Student: The target is 8-oxo-dGTP diphosphatase from a Planctomycetota bacterium, and the binder is a 71-residue minibinder. How does the starting design sit?

Target: MSVIAVAVVVRHGCVLVGRRAENAPEAAGLDEFPGGKVEAGEAPASAAARECLEESGIAVRIDGLLHRASSVATHGPLEILFFAASALDDREEPLVPFAWIPITELAGRCFPPANARVVELLAQGRS

Starting design: QKIDESDESEIKNLVDTLRGYVNYFVRQAKKDISPAFKKKFRRILEALEELFKEAGLDFDAEEYLAEVLER

Tutor: Its first helix lies across target residues A45 to L53 and the strand V60 to D63, while its second reaches target loops around G57 and L88 to E92. All structures and binding effects here are computed, without experimental testing.

Student: Binder Y21 packs against target A49, L53 and A59 and hydrogen-bonds to V60's backbone; binder R27 pairs with target E39. Is Y21F/R27A a gain or a loss?

Tutor: A large predicted loss, with no reliable pose. Removing the hydroxyl and the charge may cost two polar anchors.

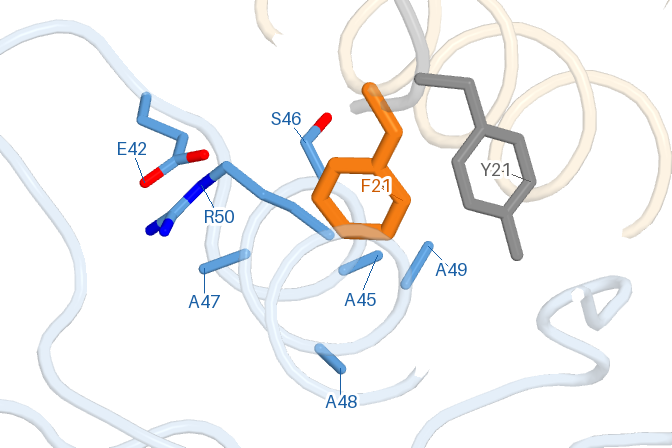
Y21F overlaid on the starting pose near target A49 and R50, with old side chains gray, new ones orange and target residues blue. Only one of the repeated predictions is pictured each time, with dashes for its possible hydrogen bonds; the text counts only contacts that most of the models share.

Student: Binder N13 and D16 hydrogen-bond to target D63 and S46. Would you expect N13R/D16Q to help?

Tutor: No, it should greatly hinder engagement, and the model finds no convincing placement. Longer side chains may fit these close contacts poorly.

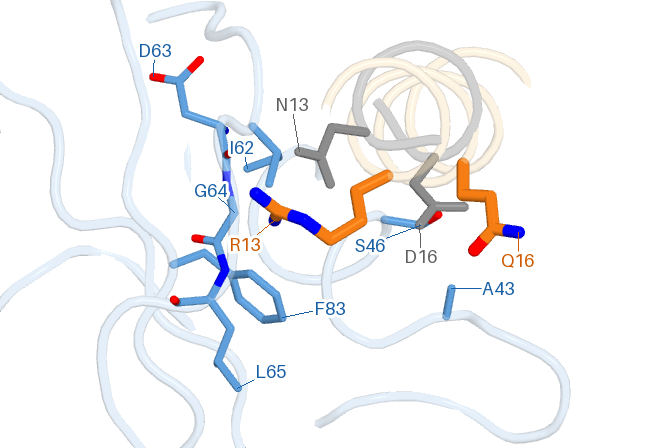
N13R/D16Q overlaid near target S46, I62 and D63.

Student: D4T/Y21I/L51M changes a free loop residue, the tyrosine, and a leucine resting on target R61. Which binds more tightly, this candidate or the start?

Tutor: The start, by a wide predicted margin. With docking uncertain, no single substitution can be blamed.

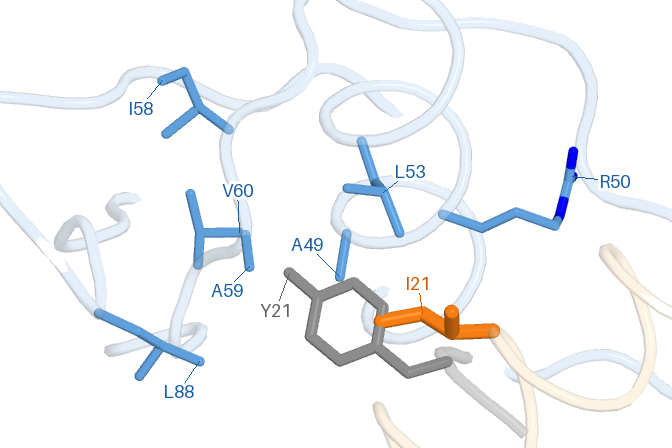
Y21I near target A49, L53 and V60.

Student: Binder N13 and T17 bond to the target strand's backbone, and binder R43 pairs with target D89. What's the verdict on N13I/T17W/R43H?

Tutor: Very unfavourable in the model, which yields no dependable complex. Losing two polar side chains and adding bulk could disrupt the strand contact.

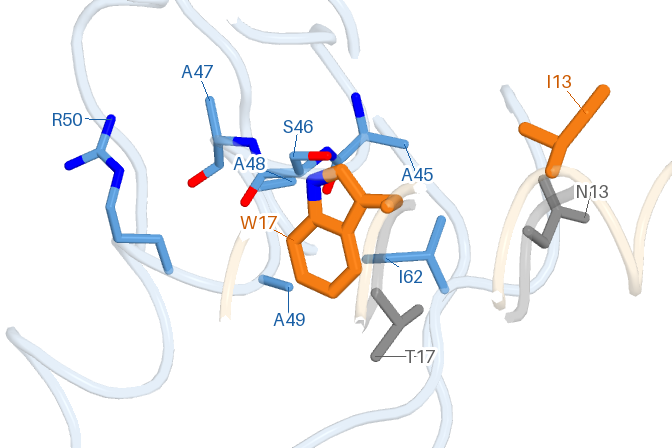
N13I/T17W overlaid near target A45, A49 and I62.

Student: What is the expected effect of D16L/R43K, replacing the partners of target S46 and D89?

Tutor: It is expected to diminish binding sharply, leaving the pose unresolved. Lysine keeps the charge, so the cause is unclear.

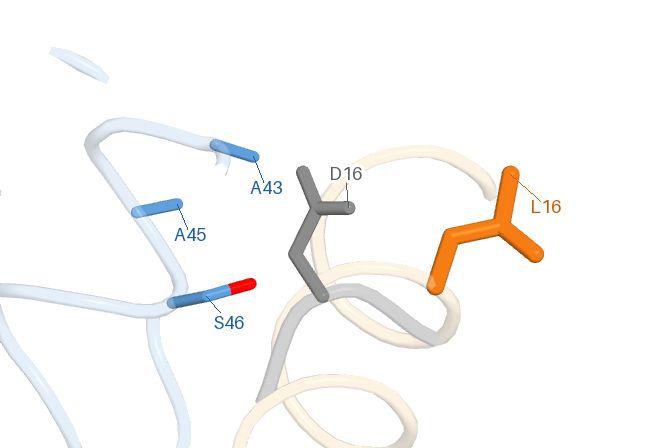
D16L overlaid near target A45 and S46.

Student: Y21M/N23E replaces the packed tyrosine and an asparagine without steady contacts. Gain or loss?

Tutor: Seemingly a heavy loss, with no settled pose. The glutamate might be repelled by target E39 and E42.

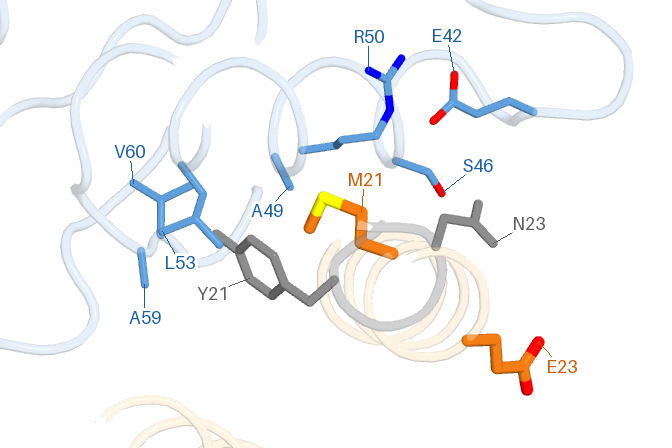
Y21M/N23E overlaid near target E42, R50 and L53.

Student: Besides Y21 and L51, Y21I/K40R/L51H changes the lysine that binds target G57's backbone and E92. Should it help?

Tutor: Yes, it should, and it becomes the current lead. Binder I21 packs only on target L53, R40 keeps the lysine's contacts, and H51 adds a hydrogen bond to target R61. Binder R27 gains a salt bridge to target E54, though some packing elsewhere goes. Since Y21I also appeared in a much poorer candidate, its companions probably matter.

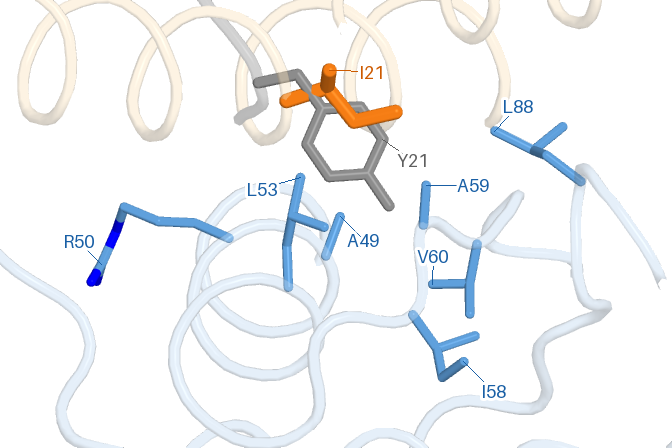
Y21I beside target L53, A59 and V60.

Student: Binder D16 touches target A45 and S46, T17 touches R61 and I62, and I44 touches A59. How does D16N/T17W/I44N compare with the current lead?

Tutor: The lead is predicted to bind far more tightly; this candidate has no trustworthy pose. Tryptophan may crowd the strand, while asparagine suits a nonpolar contact poorly.

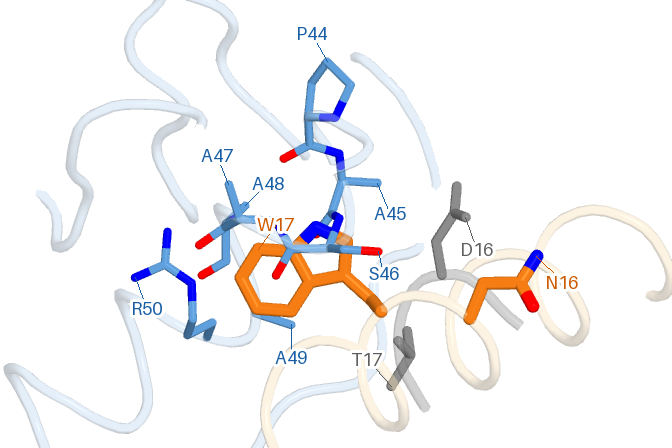
D16N/T17W overlaid near target A45, S46 and A49.

Student: Binder N23 now rests on target R50, while V26 and K38 have no steady partners. Your verdict on N23K/V26K/K38I?

Tutor: Favourable: predicted binding improves, making this the current lead. Binder K23 forms salt bridges with target E39 and E42, despite R50's positive charge nearby. The other two make no lasting contact, so K23 is the likeliest contributor, though it is not isolated.

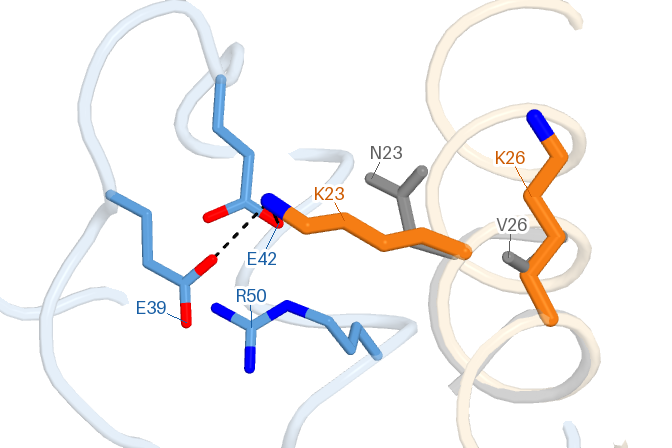
N23K/V26K with target E39, E42 and R50.

Student: Binder D16 sits at target A45 and S46, R19 grazes S46, and A47 rests on target L88. What should D16L/R19A/A47H do?

Tutor: Little change is expected, so the lead stays. Binder L16 keeps both contacts, plausibly because the hydrogen bond uses its backbone. Binder H47 bonds to target L88's backbone and packs on D89, without an overall gain.

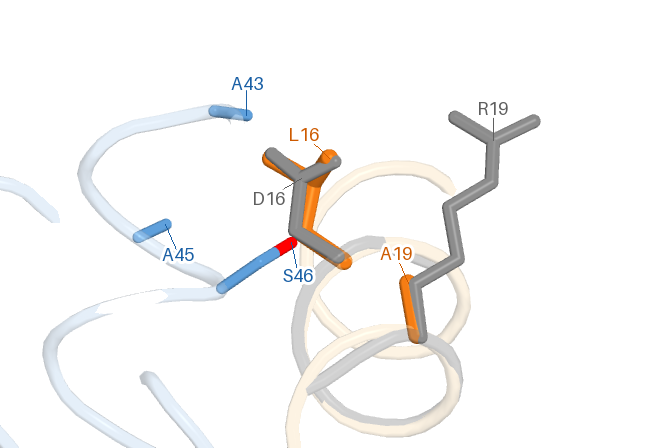
D16L/R19A near target A45 and S46.

Student: Binder K23, R40 and R43 all pair with target acids. Is K23Y/R40T/R43Y a gain or a loss?

Tutor: A steep predicted loss, without a credible docking. Neutralising all three probably removes much of the electrostatic attraction.

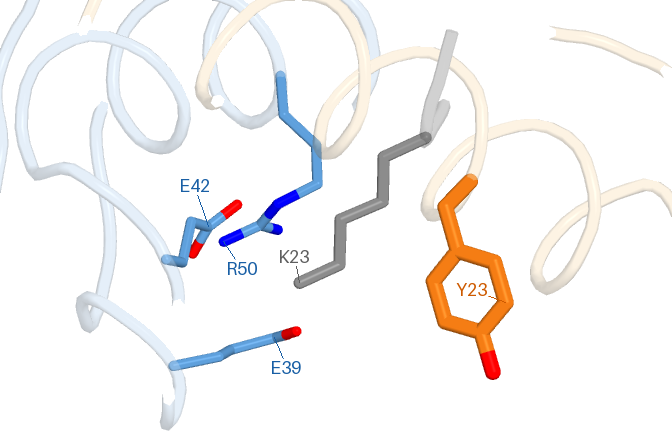
K23Y overlaid near target E39, E42 and R50.

Student: Would T17Y/R40Y/I44Y help, replacing contacts with target I62, E92 and A59?

Tutor: No, it should badly hinder engagement, and its position is uncertain. The rings may be too bulky, and a charge is lost.

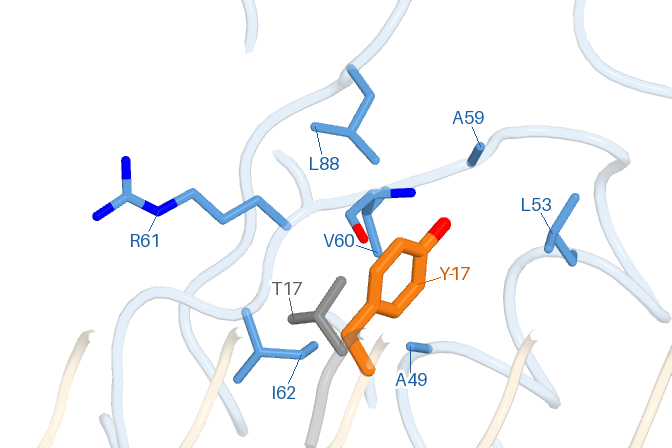
T17Y overlaid near target V60, R61 and I62.

Student: Binder N13 bonds to target D63, I21 packs on L53, and K23 pairs with E39 and E42. Which is tighter, N13D/I21W/K23F or the lead?

Tutor: The lead, by far, in the prediction. No clear pose emerges, but aspartate near target D63, extra bulk and lost salt bridges could each hurt.

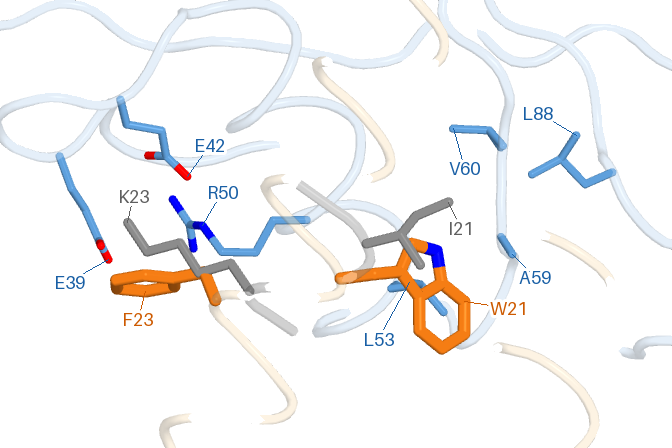
I21W/K23F overlaid near target E39, E42 and L53.

Student: Binder F25 only brushes target L53, while R40 holds G57 and E92. What's the verdict on F25M/R40F?

Tutor: Strongly unfavourable as modelled, with no firm placement. Phenylalanine cannot reproduce arginine's polar contacts, which may explain it.

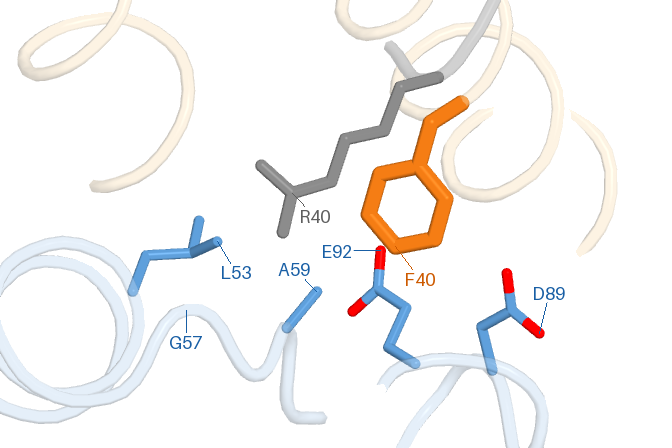
R40F overlaid near target G57 and E92.

Student: Binder E10 forms a salt bridge with target R61, and loop residue D58 has no steady contact. What do you expect from E10Q/D58P?

Tutor: It is expected to enhance binding and becomes the current lead. Neither new residue holds the target, so contacts don't explain the gain. Shedding two negative charges might suit this acidic surface.

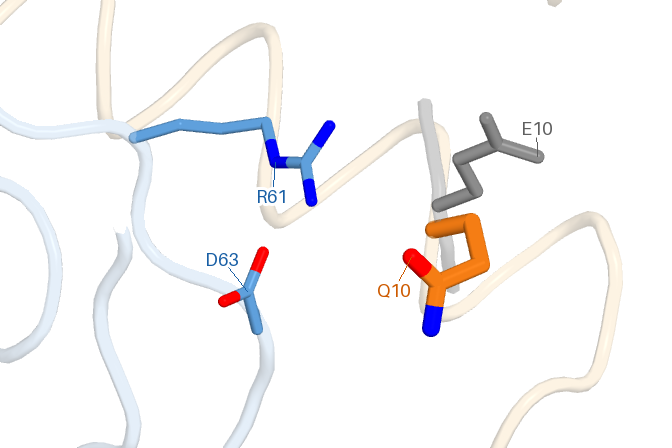
E10Q near target R61 and D63.

Student: I3M/K23S/L48F changes a free loop residue, the lysine bridging target E39 and E42, and a leucine grazing target L88. Gain or loss?

Tutor: Seemingly a loss. Binder F48 packs on target L88 and M3 stays free, but S23 merely skims target R50. Added packing apparently fails to repay the missing salt bridges.

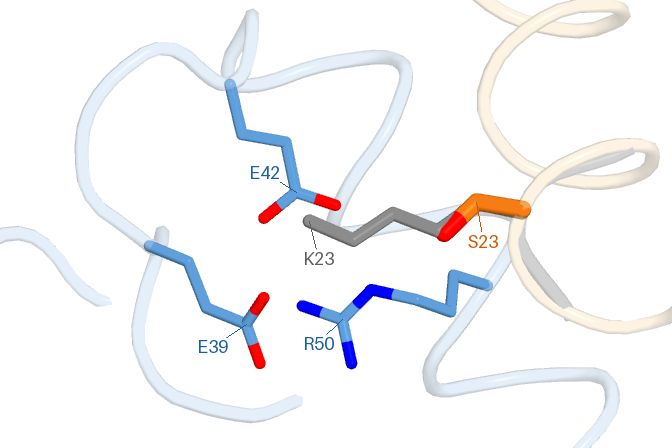
K23S near target E39, E42 and R50.

Student: Binder Q10 is free, N13 contacts target I62 and D63, and I44 rests on target A59. Would Q10L/N13F/I44L help?

Tutor: No, it should hinder engagement severely, and no reliable complex emerges. Losing asparagine's hydrogen bond is one possible cause.

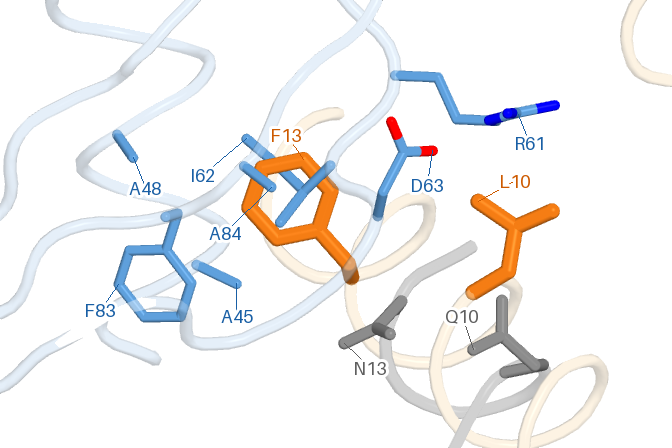
Q10L/N13F overlaid near target R61, I62 and D63.

Student: Which design is best overall?

Tutor: The one carrying E10Q/Y21I/N23K/V26K/K38I/K40R/L51H/D58P, which has a confidently modelled interface and is predicted to bind far better than the start.

Final design: QKIDESDESQIKNLVDTLRGIVKYFKRQAKKDISPAFIKRFRRILEALEEHFKEAGLPFDAEEYLAEVLER

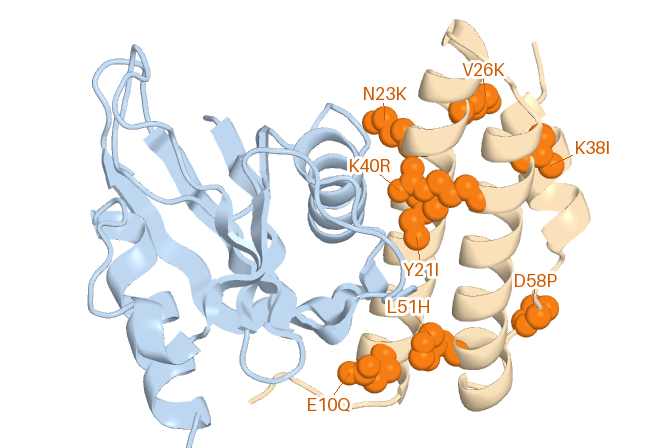
The final complex, with the target pale blue, the binder pale orange and changed side chains as orange spheres.

Student: So what does this target want from a binder?

Tutor: The predictions favor positive side chains facing its acids: binder K23 at target E39 and E42, R27 at E39 and E54, R40 at E92, and R43 at D89. They favor compact polar residues, binder N13 and T17, against the target backbone at D63 and I62, with binder H51 bonding to target R61. Between these, binder I21 and Y24 cover target L53, and binder I44 rests on target A59. Binder positions 16 and 47 look more tolerant.

Avoid stripping those positive charges, replacing N13, or putting large rings at 17. Because substitutions always came in groups, each of these preferences remains an inference.